Side-chain swaps in a minibinder against a putative GTPase

The target is a putative GTPase from Micromonosporaceae.

Target sequence: MPLIRVVVLVGLFSAKVRDYQEQLDALERQVQALGIQVHGRFVQRRGISAGGVRLLTSPLSRRFLLGPGKLEQVVAACEAGNVDAVVFINELTTHQARSLTIRLGRPALTRADVIRSASGRLC

Starting binder sequence: DESGETEVEVNEAEKSITILRNGKLEKVKGARFARLGERRWAFYREKGRWSYVDLDKDFNLVAAN

The predicted pose of the binder on its target:
């Protein structure tokens, strides 16, 4: 069964979070420690890139964490880059993780999944 | 899901998956597979969209949470 070798990183951050790049840098290092290449990053800032009332009234946002436009960008990038999985810095509910995995057609992983996988490996 | 005793058989060479769901066996070709450590995913097309199952290192289904 083929290993996950190439990923993109995704984060949804409050506009008040200023250290999001440092958080993504740390996640990237954890992912790279598994021998996995990072193809790119996607960031959505809450309240900055939101579609306003429509996003707040859409049940799909609760299923996918991300707004629909950003999610489409992630899907397209994954197909264009032959990306094996997407790693979210956010915690995901079980429903979100499943819904994203289905929508992406590839695993939607979290930081906890990366850490859990690393604990069983030696560098 | 827990509705019916779901079981899965993977054939990597054929890129196929056979799924026992609610007492029915369905074989689906064009499966895609992924692995991270001891975790495995098997993806397949169903009704024009992706579906998948989680598997452990022994290819047993992982219980849904």
């Amino acid at each position: 069964m083929p290993l996950i070798r190439v990923v993109v990183l995704v984060g949804l951050f409050s506009a008040k979070v200023r250290d999001y790049q440092e958080q993504l840098d740390a996640l990237e290092r954890q992912v790279q420690a598994l021998g996995i290449q990072v193809h790119g990053r996607f960031v959505q800032r809450r309240g900055i890139s939101a579609g306003g009332v429509r996003l707040l009234t859409s049940p799909l946002s609760r299923r996918f964490l991300l707004g629909p436009g950003k999610l489409e960008q992630v899907v397209a990038a994954c197909e264009a880059g032959n990306v094996d999985a997407v790693v979210f810095i956010n915690e995901l509910t079980t429903h979100q993780a499943r819904s994203l995995t289905i929508r992406l057609g590839r695993p939607a992983l979290t930081r906890a999944d990366v850490i859990r996988s690393a604990s069983g490996r030696l560098c | 899901d827990e509705s019916g005793e779901t079981e899965v058989e993977v054939n990597e060479a054929e890129k196929s998956i056979t799924i026992l769901r609610n007492g029915k066996l369905e074989k689906v070709k064009g499966a895609r597979f992924a692995r991270l450590g001891e975790r495995r995913w098997a993806f397949y097309r169903e009704k024009g969209r992706w579906s998948y199952v989680d598997l452990d290192k022994d290819f047993n289904l992982v219980a849904a949470n």

No experiment stands behind the structures or binding outcomes described here; all are computed predictions.

1. How would you classify the effect of F to I at binder position 33 on affinity: enhancing, neutral or detrimental? Prediction: Neutral. In the binder's fourth strand, F33 rests against target M1 and P2, whereas isoleucine reaches only P2. Binder E12 and R35 also lose their hydrogen bonds to the M1 backbone, and binder R40 no longer touches M1. This suggests that some contact with the target's first residue is dispensable. The starting design remains the parent, the design on which the next mutant is built.

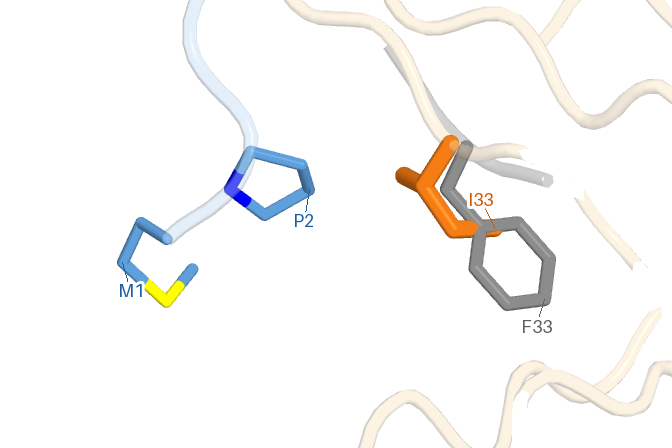
F to I at position 33 beside target M1 and P2, with the old side chain gray, the new one orange and target residues blue. The close-ups each come from a single predicted structure, whose polar contacts are dashed; a bond that most other predictions lack is treated as absent in the text.

2. Could F to L at position 59 give the binder a tighter hold on the target? Prediction: Yes, a tighter hold. The phenylalanine in this loop lies against target M1, while the smaller, still hydrophobic leucine hardly reaches it. Reduced contact does not by itself explain the improvement. This mutant becomes the parent.

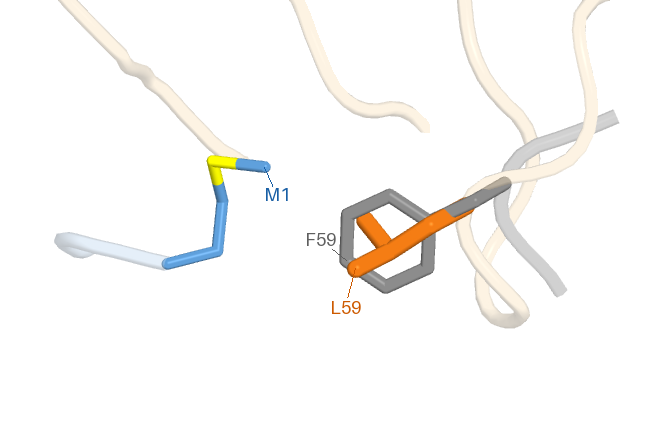
F to L at position 59, shown with target M1.

3. Gain, loss or no change from E to I at binder position 5? Prediction: Gain. Neither side chain keeps up any contact with the target from this loop. Removing a negative charge or stiffening the loop with a branched residue might matter, but the interface offers no direct explanation. The swap joins L59 in the parent.

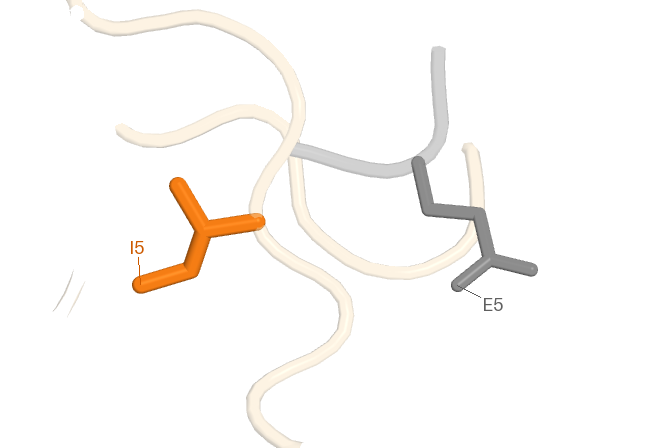
E to I at position 5, with the old binder laid onto the new pose and no target residue near enough to draw.

4. Is R to M at binder position 35, together with N to Q at position 65, enhancing, neutral or detrimental for affinity? Prediction: Detrimental. In the fourth strand, methionine preserves the backbone pairing with target P2 and I4 and the packing against M1 and L3, but lacks arginine's hydrogen bond to the M1 backbone. In the seventh strand, N65 hydrogen-bonds to target R98, whereas the longer glutamine only grazes target T94. Binder R32 also loses its packing against target G105. Either swap could be responsible, and neither is kept.

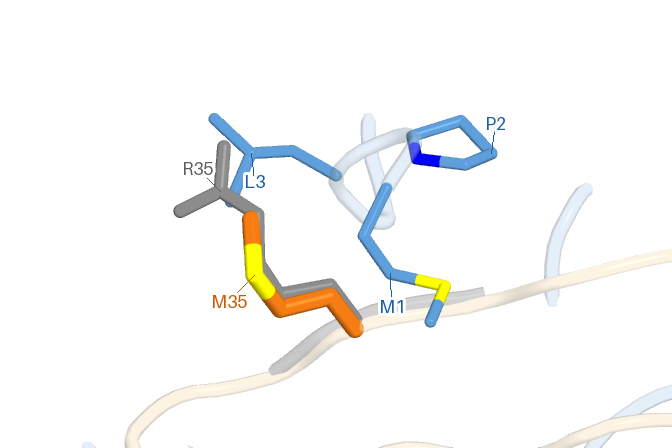
R to M at position 35, shown with target M1, P2 and L3.

5. Could N to W at position 65 tighten the binder's hold? Prediction: No, a looser hold. Tryptophan lies against target R98 but gives up the hydrogen bond that asparagine makes to it. A small amide able to accept a bond from arginine appears to suit this spot better than a broad aromatic face. The parent keeps N65.

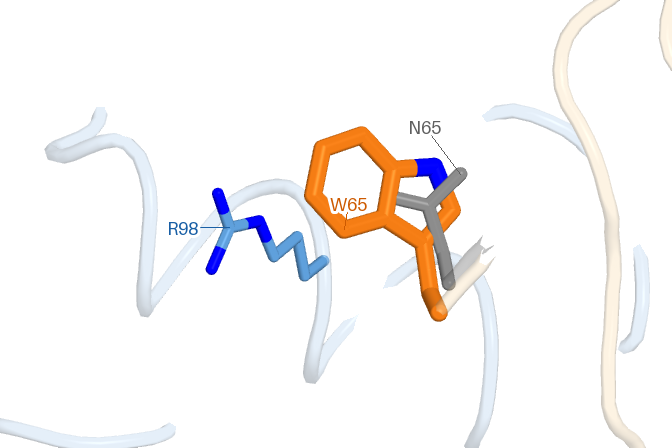
N to W at position 65, shown with target R98.

6. Gain, loss or no change from S to A at binder position 51 with D to E at position 54? Prediction: No change. Both positions lie in the sixth strand and have no lasting contact with the target, before or after. Binder V10 and L59 settle against target M1, to no evident benefit. The parent stays as it is.

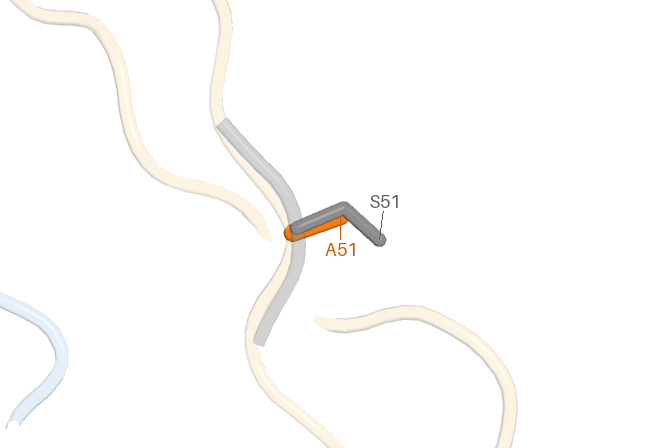
S to A at position 51, with no target residue close enough to show.

7. How would you classify E to Y at binder position 12 with F to W at position 43: enhancing, neutral or detrimental? Prediction: Strongly detrimental. Tyrosine at loop position 12 still touches target M1 but loses glutamate's hydrogen bond to its backbone. In the fifth strand, tryptophan covers target T101, G105, R106 and P107 as phenylalanine does, and adds a hydrogen bond to the T101 backbone. Binder A34, however, parts from target I4. The larger ring may shift the fit, or the lost bond may matter; this pair cannot separate the two. Both swaps are dropped.

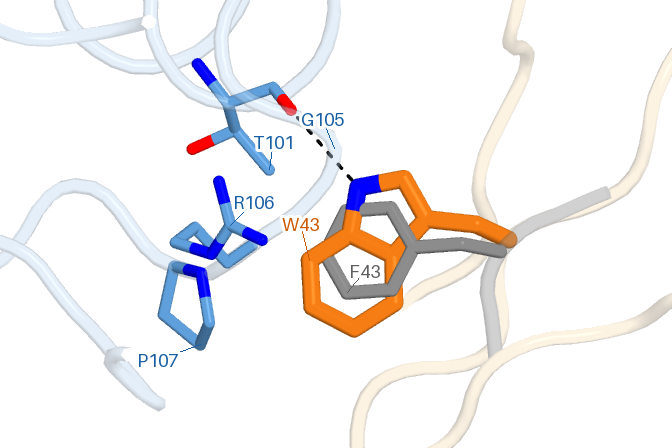
F to W at position 43, shown with target T101, G105, R106 and P107.

8. Could S to A at position 51, on its own, give the binder a firmer grip? Prediction: No, the grip stays similar. Neither residue engages the target in a sustained way, so the serine hydroxyl seems to matter little here. The parent retains S51.

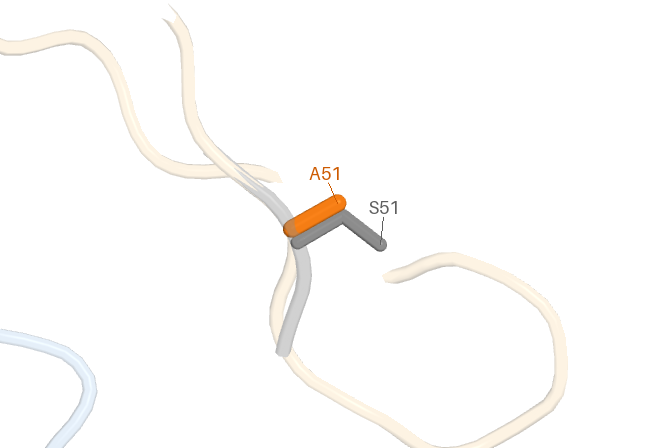
S to A at position 51, with no target residue within drawing range.

9. Gain, loss or no change from G to V at binder position 30 with D to E at position 54? Prediction: Gain. Neither loop position 30 nor strand position 54 holds a contact with the target, before or after, but binder R32 shifts its packing from target G105 to R106. Valine restricts a backbone far more than glycine does and might help position R32. The swap at 54 makes no apparent difference in mutant 6, which hints at a role for V30, although V30 is not tested alone. Both swaps enter the parent.

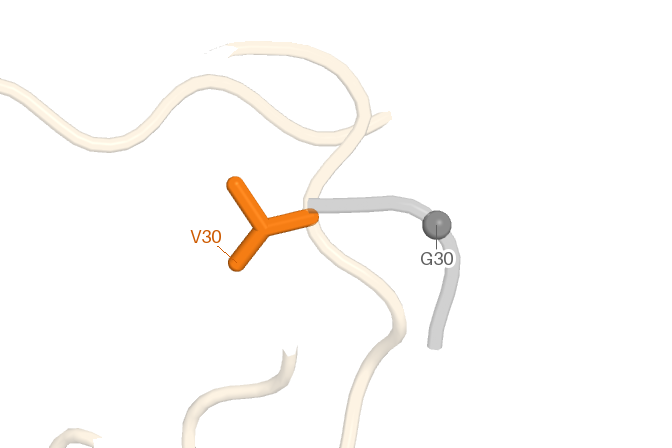
G to V at position 30, with the old binder overlaid on the new pose and no target residue near enough to draw.

10. Is W to S at binder position 41, combined with Y to L at position 52, enhancing, neutral or detrimental? Prediction: Strongly detrimental. In the parent, W41 on the fifth strand covers target P107 and L109, and Y52 on the sixth lies against T101 and I102 of a target helix. The mutant cannot be placed reliably on the target, so its contacts are unknown. Removing both rings probably strips away a hydrophobic surface needed for docking, though the share of each is unresolved. The parent keeps both aromatics.

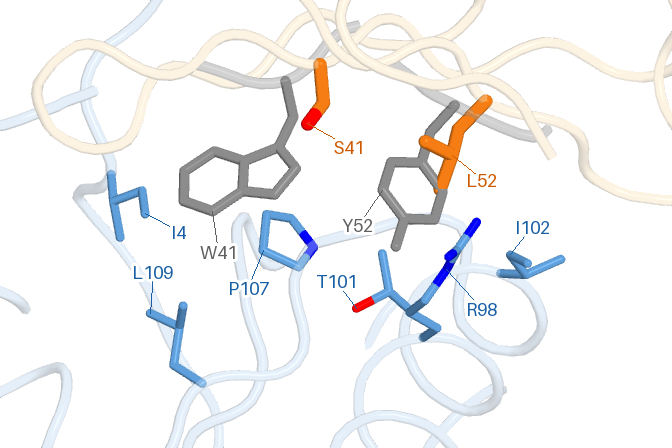
Y to L at position 52 and W to S at position 41, shown with target I4, R98, T101, I102, P107 and L109.

11. Could R to K at position 45 with R to E at position 49 strengthen the binder's hold? Prediction: No, the hold stays similar. Position 45, in the fifth strand, has no regular partner on the target with either side chain. R49, in the sixth, sits near the likewise positive target R63. Glutamate removes that pairing of like charges but forms no stable contact in its place, and the repulsion may cost little to begin with. Neither swap is carried forward.

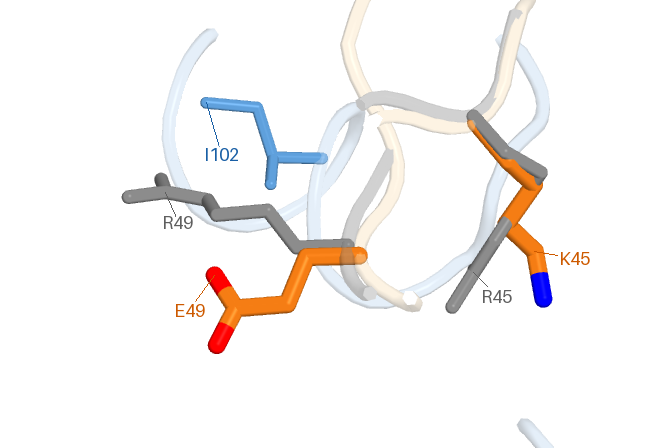
R to E at position 49 and R to K at position 45, shown with target I102.

12. Gain, loss or no change from L to F at binder position 36? Prediction: No change. From the fourth strand, leucine touches target L109 and S117. Phenylalanine keeps these and extends to target I4, L34, I36, D113 and V114, while binder A34 loses touch with I4. The ring evidently finds room, but its wider reach may be offset by disturbed packing next door. L36 stays in the parent.

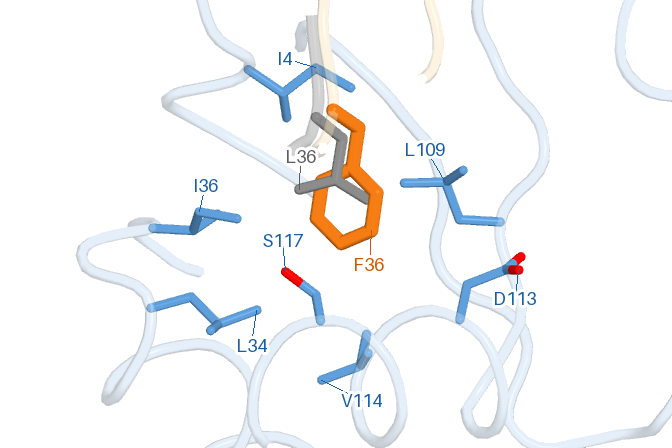
L to F at binder position 36, shown with target I4, L34, I36, L109, D113, V114 and S117.

13. How would you classify A to L at binder position 34: enhancing, neutral or detrimental? Prediction: Neutral. This fourth-strand alanine sits against target I4 and P107, and leucine reaches target D84 as well. Binder W41 gains contact with I4, but binder F33 lets go of target P2 and binder L36 of target L109. The added bulk seems to redistribute the packing without improving it. The parent keeps alanine.

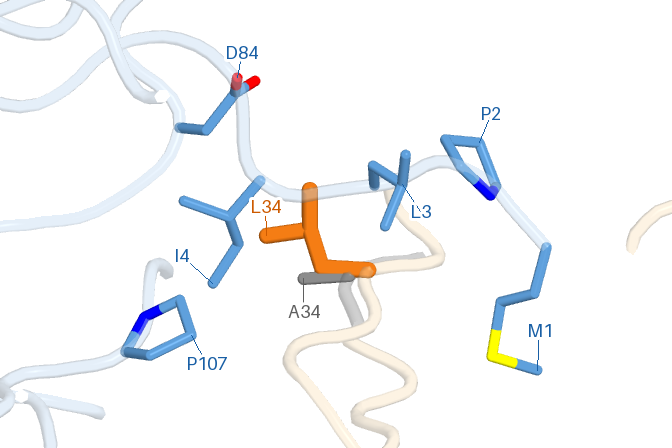
A to L at binder position 34, shown with target M1, P2, L3, I4, D84 and P107.

14. Could R to W at position 35 with N to L at position 65 give the binder a tighter hold? Prediction: No, a looser hold. Tryptophan keeps the backbone pairing with target P2 and I4 and lies against P2 and L3, but loses arginine's hydrogen bond and packing with M1. Binder E12 also stops packing against M1. Leucine touches target R98 and I102, as asparagine does in this parent, yet its side chain cannot hydrogen-bond to R98. That missing bond recalls mutants 4 and 5, although W35 may contribute too. Neither swap is kept.

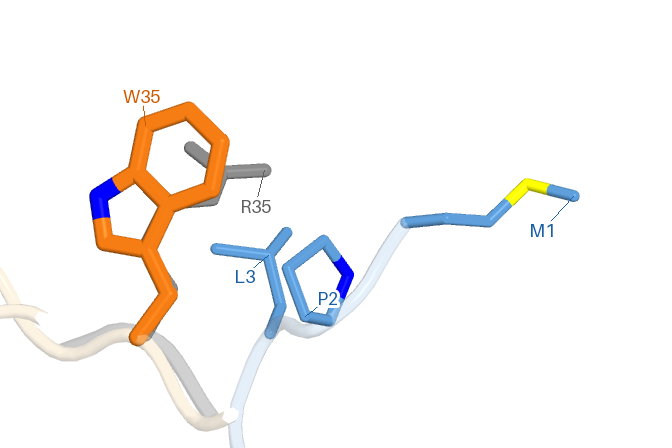
R to W at position 35, shown with target M1, P2 and L3.

15. Gain, loss or no change from R to T at binder position 35? Prediction: No change. Threonine maintains the backbone pairing with target P2 and I4 and the contact with L3. It gives up arginine's contacts with target M1 and hydrogen-bonds to the P2 backbone instead, while binder L59 comes to rest against M1. Main-chain pairing needs no particular side chain, which may be why a much shorter one serves. The parent retains R35.

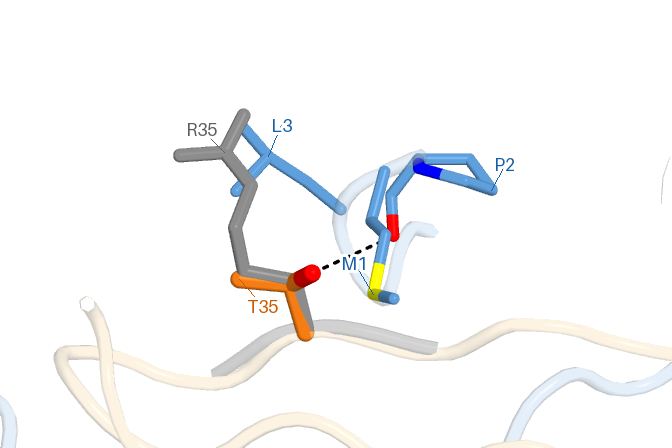
R to T at position 35, shown with target M1, P2 and L3.

16. Is R to T at binder position 35, paired with F to Q at position 43, enhancing, neutral or detrimental? Prediction: Strongly detrimental. T35 again preserves the strand pairing and the contact with target L3, here hydrogen-bonding to the backbones of M1 and P2. Glutamine at 43 still touches target G105 and R106 but loses phenylalanine's contacts with T101 and P107, and binder N65 loses its hydrogen bond to target R98. Since T35 alone is neutral, the swap at 43 is the likely cause: a flexible polar chain probably cannot replace a flat hydrophobic ring on this patch. The parent is unchanged.

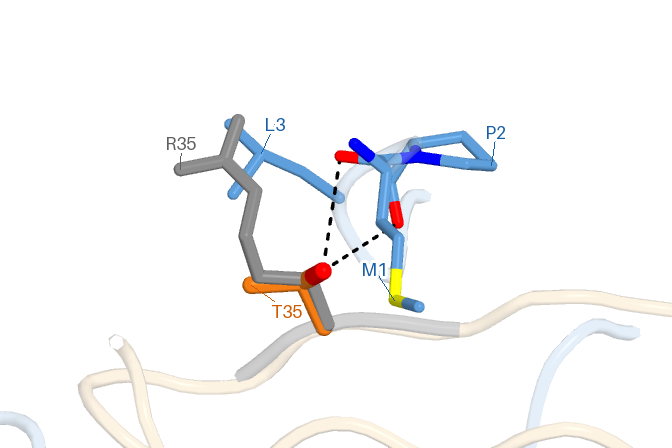
R to T at position 35 in the double mutant, shown with target M1, P2 and L3.

The best design overall carries E to I at position 5, G to V at position 30, D to E at position 54 and F to L at position 59. It is predicted to bind far better than the starting design, with a confidently modelled interface.

Final binder sequence: DESGITEVEVNEAEKSITILRNGKLEKVKVARFARLGERRWAFYREKGRWSYVELDKDLNLVAAN

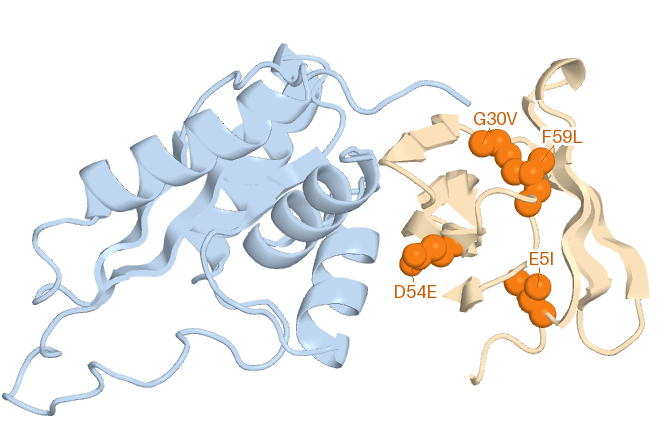
The whole final complex, with the target pale blue, the binder pale orange and the side chains that differ from the start as orange spheres.

What, then, does this target want from a binder? The predictions favor an aromatic face laid across target T101, I102 and the stretch from G105 to L109. Binder F43 has the clearest support, W41 and Y52 matter at least as a pair, and W50 touches the same surface but is untested. Beside this face, the backbone of binder position 35 pairs with target P2 and I4, with arginine or threonine serving about equally. Asparagine is favored at binder position 65, where it hydrogen-bonds to target R98. Binder R39 forms a salt bridge with target D113, though no mutant probes its worth.

The predictions also favor I5, L59 and the combination of V30 and E54, none of which is a firm contact in the final complex. Larger hydrophobic residues at binder position 34 or 36 are tolerated but bring no computed gain. The swaps to avoid, on these predictions, are glutamine at 43, tryptophan at 43 together with tyrosine at 12, removal of both rings at 41 and 52, and replacements at 65 that give up the hydrogen bond to target R98.